The target is L-2-amino-thiazoline-4-carboxylic acid hydrolase: MTDPAVRAENLSQELDFAFRNRADLYRLFLDELTAELGAERAEAIMIRTIEQRGREVAAAAFADFGPNDAPAIGEAFLAVSPDGGRMYPTDVERSEHRIAFKVKRCPLKDAWVEAGVGEEKLATLCRIAGAFDRGLFEATGVRFDNVTWTPGHGSGCCHIALTNRDAA

The starting nanobody, numbered sequentially along its chain: QVQLVESGGGVVQPGRSLRLSCAASGFTYRNYMEGWYRQAPGKQRELVAYIISGSGIIRYADSVKGRFTISRDNSKNTMYLQMNSLKPEDTAVYYCARKVFTPEGIRYWGQGTQVTVSS

All structures and shifts in binding here are computed predictions, unconfirmed by measurement.

## Step 1

Which binds more strongly, the R59F, K99E, R107K variant or the starting design, our first baseline?

Result: The baseline is predicted to be far stronger. Its Arg59 in CDR2 forms a salt bridge with target Asp69, while Lys99 and Arg107 in CDR3 pair with target Asp64. The variant cannot be placed reliably, plausibly because it removes two positive charges and brings a negative one near Asp64.

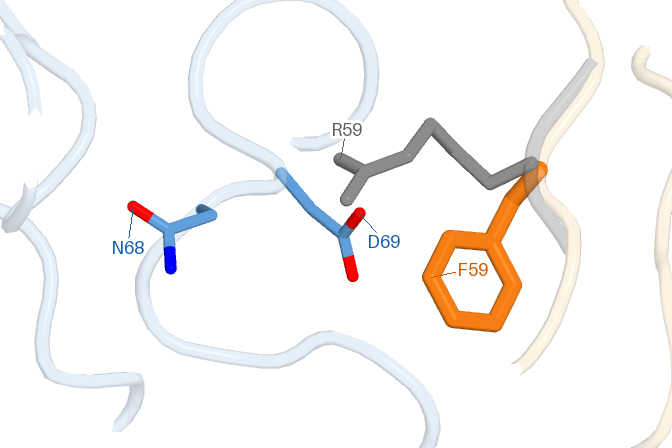
R59F overlaid on the baseline pose, with the old side chain gray, the new orange, and target Asn68 and Asp69 blue. Each close-up shows one of several predicted models, with close polar atoms joined by dashes; some don't hold up in repeat predictions, and the text doesn't count them.

## Step 2

Is binding better, worse or the same with S55D, T102V and G105T?

Result: Far worse, as modelled, with no dependable pose. Ser55 in CDR2 rests against target Glu75, which could repel an aspartate. The two CDR3 positions only graze the target, but may share the blame.

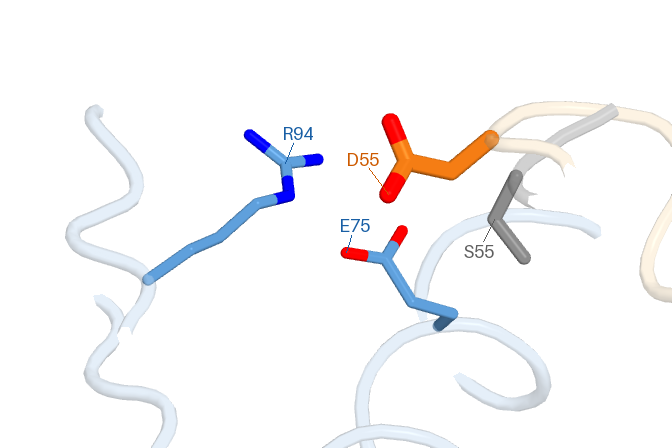
S55D with target Glu75 and Arg94.

## Step 3

Do N31Q and K99E enhance affinity?

Result: No, predicted affinity falls sharply, and the pose is uncertain. In the baseline, Asn31 in CDR1 lies against target Ala79, and Lys99 bonds to target Asp64 and the Ala61 backbone. Charge reversal beside Asp64 is again the likelier culprit.

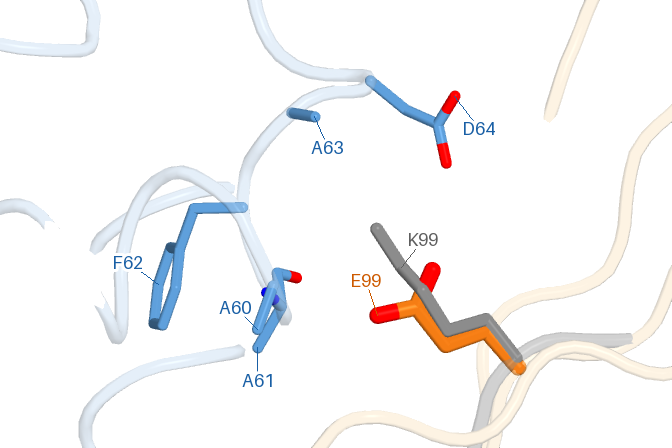
K99E overlaid on the baseline pose, with target Ala60 through Asp64.

## Step 4

Rank Y50H, P103K, R107Y against the baseline: which binds more strongly?

Result: The baseline, by a wide predicted margin. The variant has no trustworthy pose. It shrinks the CDR2 ring that meets target Phe65, Asp69 and Ala72, gives up a salt bridge to Asp64, and removes a proline that may shape CDR3.

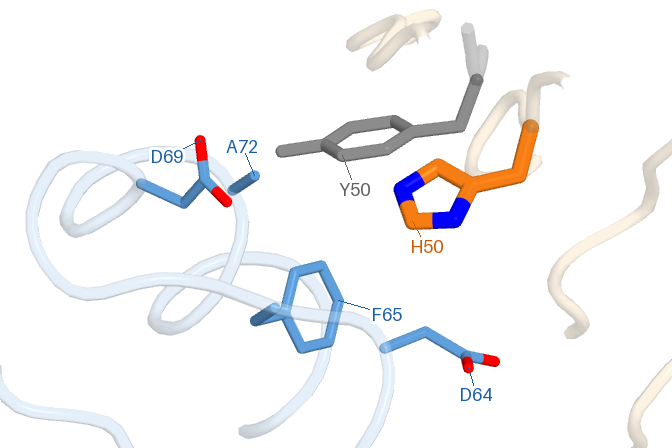
Y50H with target Asp64, Phe65, Asp69 and Ala72.

## Step 5

Do R59F, F101M and T102E leave binding better, worse or the same?

Result: Far worse, by prediction, and the variant's placement is unclear. Possible costs include losing the salt bridge to target Asp69 and the CDR3 ring that covers target Phe65, Ala76 and Ala79.

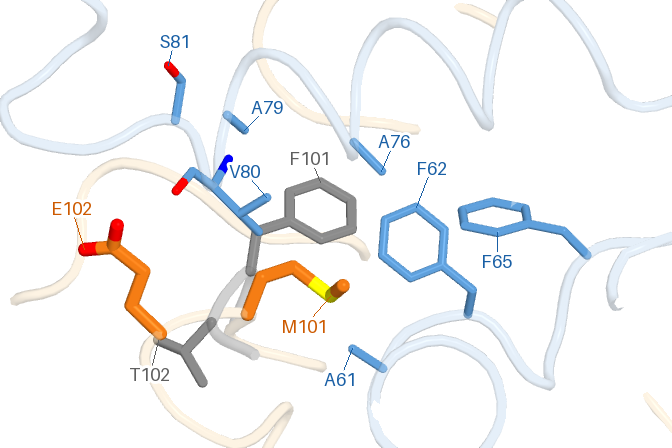
F101M and T102E overlaid on the baseline pose, with target Phe65, Ala76, Ala79 and Val80.

## Step 6

Does the R59N, E104M variant show enhanced affinity?

Result: No, computed affinity is comparable, so the baseline stays. Binder Asn59 loses the salt bridge to target Asp69, while position 104 still only brushes target Ala60. Binder Pro103 gains contact with target Val80, so the bridge may be either dispensable or compensated for.

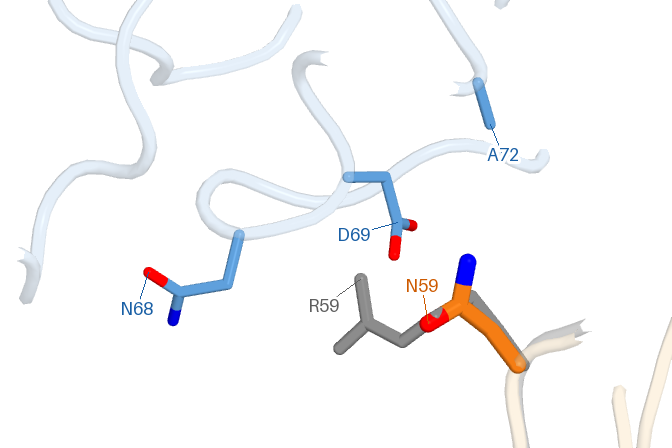
R59N with target Asn68, Asp69 and Ala72.

## Step 7

Which binds more strongly, K99R or the baseline?

Result: The variant is predicted to be stronger and becomes the baseline. Arginine keeps the salt bridge to target Asp64, and the backbone hydrogen bond moves from target Ala61 to Ala60. Its longer reach and multiple donors probably suit this spot. Elsewhere, binder Ile52 gains packing against target Ala72, while binder Tyr37 and Arg59 lose some.

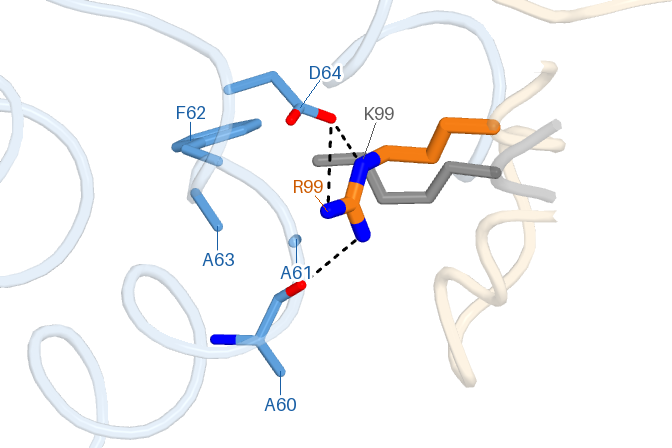
K99R with target Ala60 through Asp64.

## Step 8

Is the G54T, F101L, R107Q variant better, worse or the same?

Result: Better, by prediction, and all three changes carry forward. Thr54 gives CDR2 a new contact with target Ala79. Binder Leu101 leaves target Phe65 but still covers Ala76 and Ala79, and Gln107 gives up the salt bridge to target Asp64.

Binder Asn31 also gains a hydrogen bond to the target's Ala79 backbone, while Tyr50 lets go of target Asp69. A closer fit to the alanine-rich helix may outweigh the losses, though no single change can take the credit.

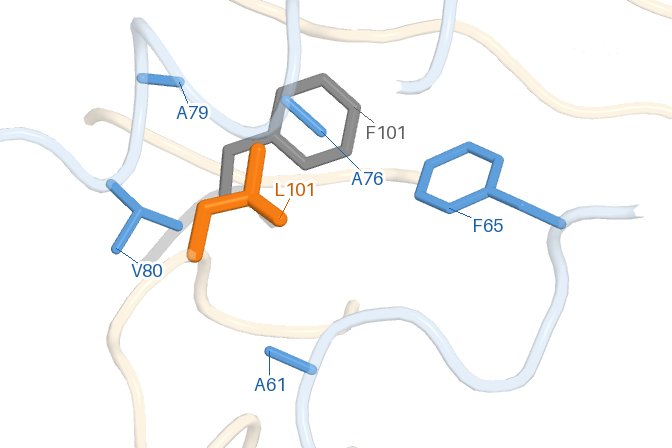
F101L with target Phe65, Ala76, Ala79 and Val80.

## Step 9

Do I52E and L101F raise affinity over the baseline?

Result: No, modelled affinity is greatly diminished, and no reliable pose emerges. Earlier designs tolerate Phe101, so suspicion falls on I52E, which puts a charge where CDR2 meets the target's nonpolar Phe65 and Ala72.

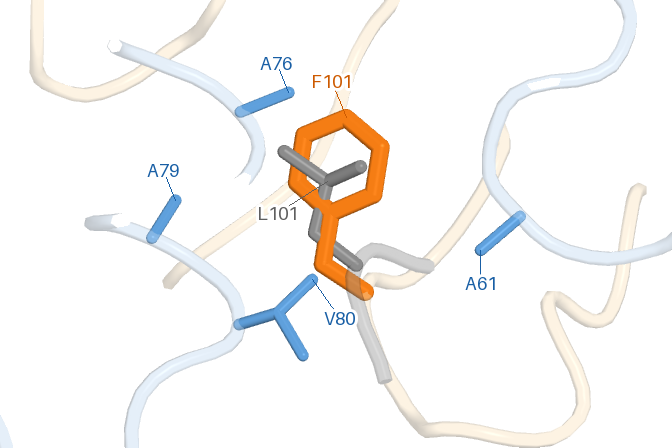
L101F overlaid on the baseline pose, with target Ala61, Ala76, Ala79 and Val80.

## Step 10

How does the N31K, I57N variant rank against the baseline?

Result: The baseline is expected to bind more strongly. Binder Lys31 preserves both interactions with target Ala79, but Asn57 in CDR2 keeps only target Ala72, losing Pro71 and Glu75. That lost packing is the likelier cause.

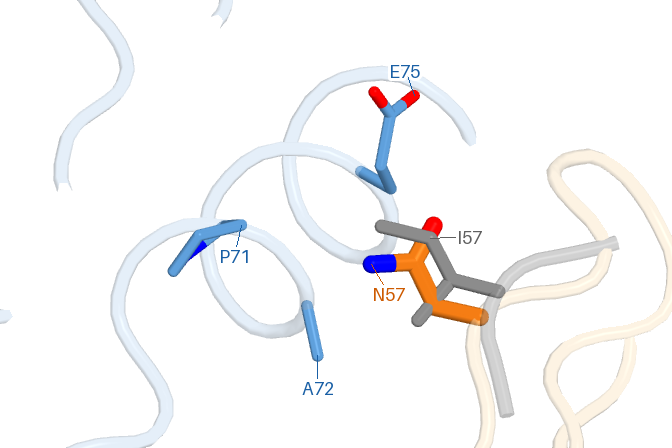
I57N with target Pro71, Ala72 and Glu75.

## Step 11

Is T102Y better, worse or the same for binding?

Result: Far worse, as computed. Thr102 in CDR3 only skims target Ala61 and Val80. A bulky ring may crowd the interface or distort the loop, though the variant's pose is too uncertain to tell.

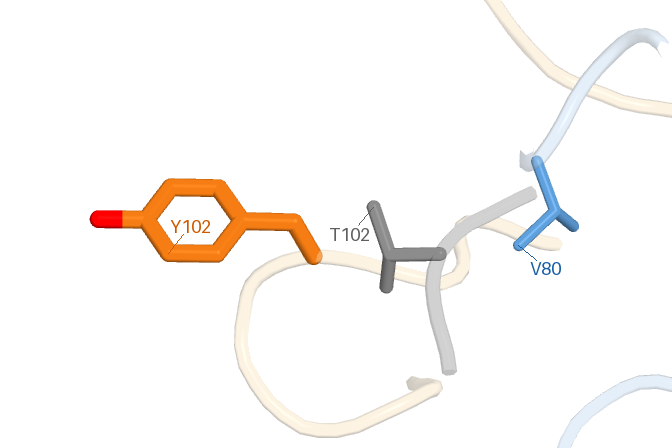
T102Y overlaid on the baseline pose, with target Val80.

## Step 12

Does T102I enhance affinity?

Result: No, predicted affinity is diminished. Isoleucine makes the same glancing contact with target Ala61 and Val80 as threonine, so the contacts do not explain the drop.

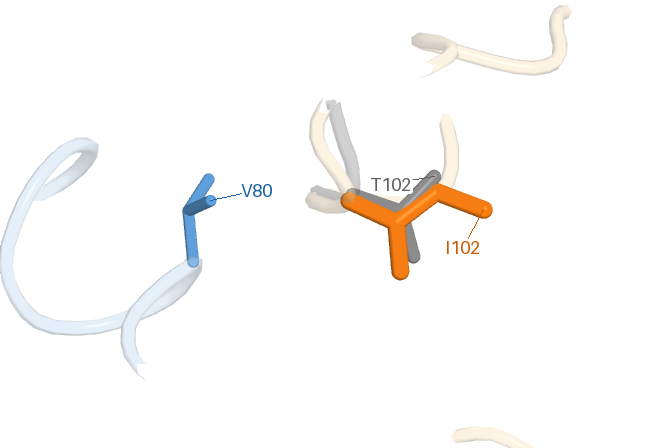
T102I with target Val80.

## Step 13

Which binds more strongly, the T54I, R99K, Q107K variant or the baseline?

Result: The baseline is modelled as far stronger. Both new lysines form salt bridges with target Asp64, but binder Ile54 loses contact with target Ala79. Binder Asn31 also loses its hydrogen bond, and Ile52 its contact with target Ala72. An extra charge pair apparently cannot offset these losses and the removal of Arg99.

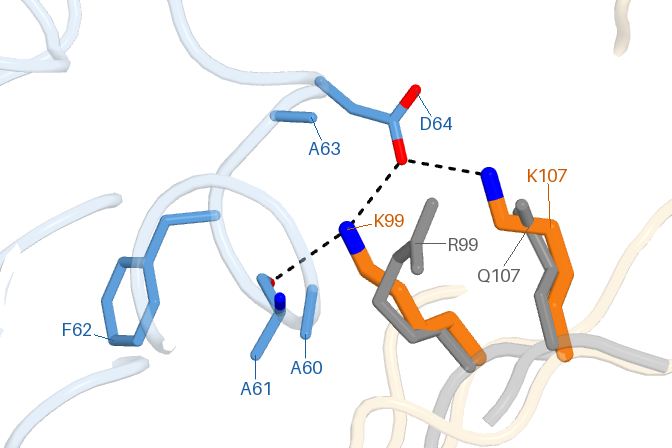
R99K and Q107K with target Ala60 through Asp64.

## Step 14

Does T102V make binding better, worse or the same?

Result: Worse, by prediction. Valine still grazes target Ala61 and Val80, but binder Arg99 loses its hydrogen bond to target Ala60, and Leu101 slips off target Ala76. Valine is nearly threonine's shape, which suggests that the missing hydroxyl helps organize CDR3.

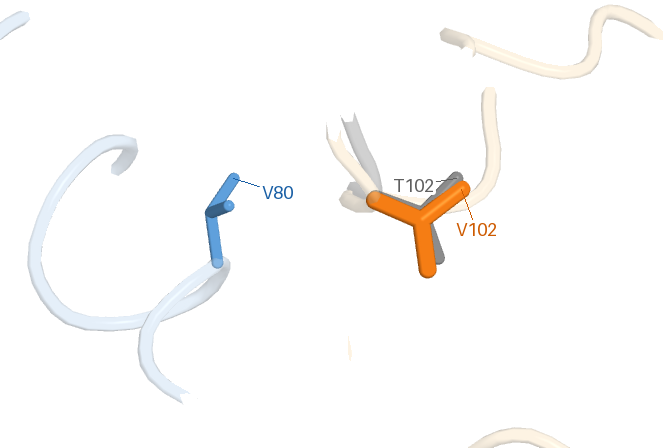
T102V with target Val80.

## Step 15

Is affinity enhanced by G56D, I58T and R99K?

Result: No, it is expected to fall. Neither CDR2 position holds a lasting target contact before or after. Binder Lys99 still meets target Ala61 and Asp64 but lacks the hydrogen bond to Ala60. This fits step 7, although the CDR2 changes could matter indirectly.

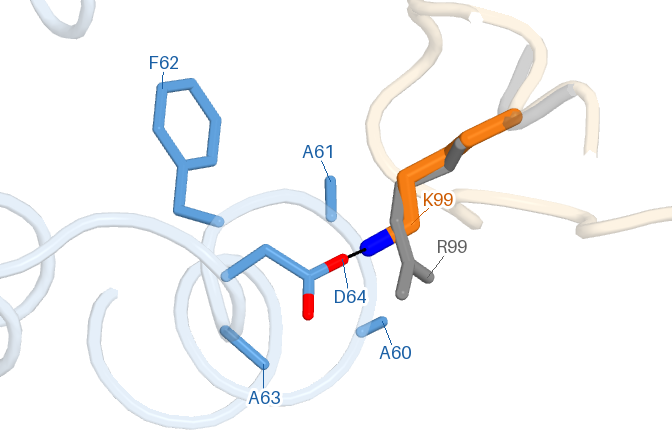
R99K with target Ala60 through Asp64.

## Step 16

Rank L101G against the baseline: which is stronger?

Result: The baseline, by a large computed margin. Glycine removes the side chain covering target Ala76 and Ala79 and may also loosen CDR3. The variant finds no convincing pose.

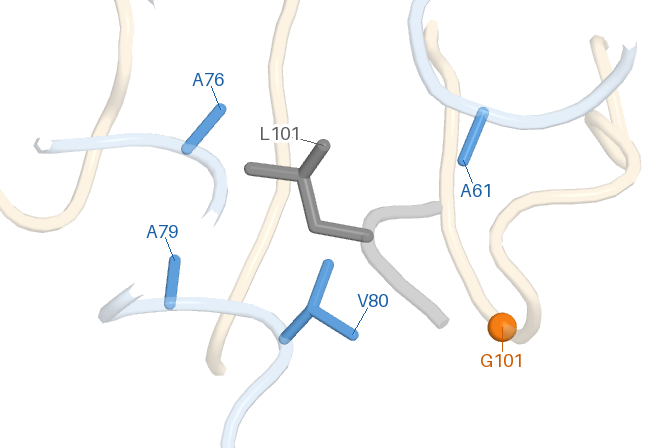
L101G overlaid on the baseline pose, with target Ala61, Ala76, Ala79 and Val80.

## Step 17

Is binding better, worse or the same with I57L and I106K?

Result: Better, as modelled, and both changes are kept. Binder Leu57 holds target Pro71 and Ala72 but drops Glu75, while position 106 in CDR3 has no consistent target contact either way. The contacts neither explain the gain nor show which change supplies it.

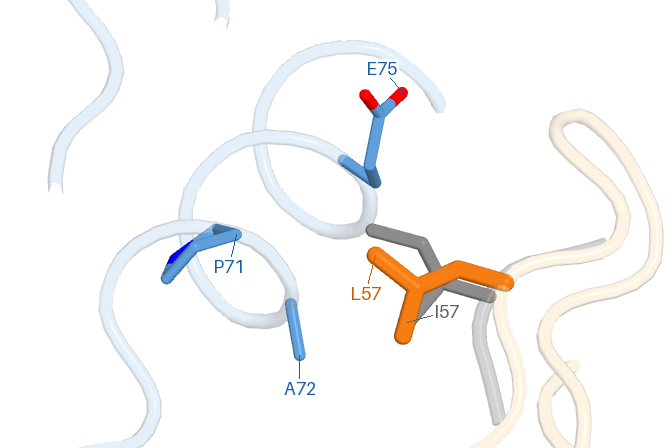
I57L with target Pro71, Ala72 and Glu75.

## What this target wants

The best design carries G54T, I57L, K99R, F101L, I106K and R107Q, and is predicted to bind far better than the start: QVQLVESGGGVVQPGRSLRLSCAASGFTYRNYMEGWYRQAPGKQRELVAYIISTSGLIRYADSVKGRFTISRDNSKNTMYLQMNSLKPEDTAVYYCARRVLTPEGKQYWGQGTQVTVSS

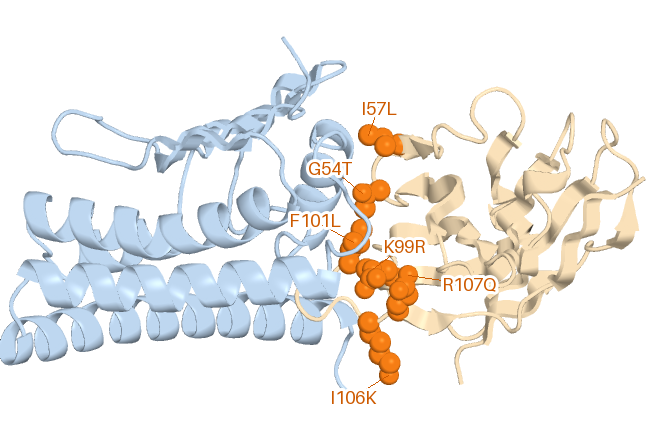
The final complex, with the target pale blue, the binder pale orange and the changed side chains as orange spheres.

The predictions favor a charged anchor beside a largely nonpolar patch. The anchor is binder Arg99, preferred over lysine, which reaches target Asp64 and the Ala60 backbone. Framework Tyr37 adds a hydrogen bond to Asp64. Binder Arg59 pairs with target Asp69 but seems more replaceable.

In the patch, binder Met33 and Tyr50 meet target Phe65. Hydrophobic side chains are favored at binder positions 52, 57 and 101, along the target helix from Pro71 to Val80. Binder Asn31 and Thr54 engage target Ala79, and small, neutral Ser55 sits against target Glu75.

The predictions argue against acidic residues at binder positions 52, 55 and 99, though each appears only alongside other changes. They also disfavor glycine at 101 and every tested replacement of Thr102, a residue that seems to matter despite hardly reaching the target.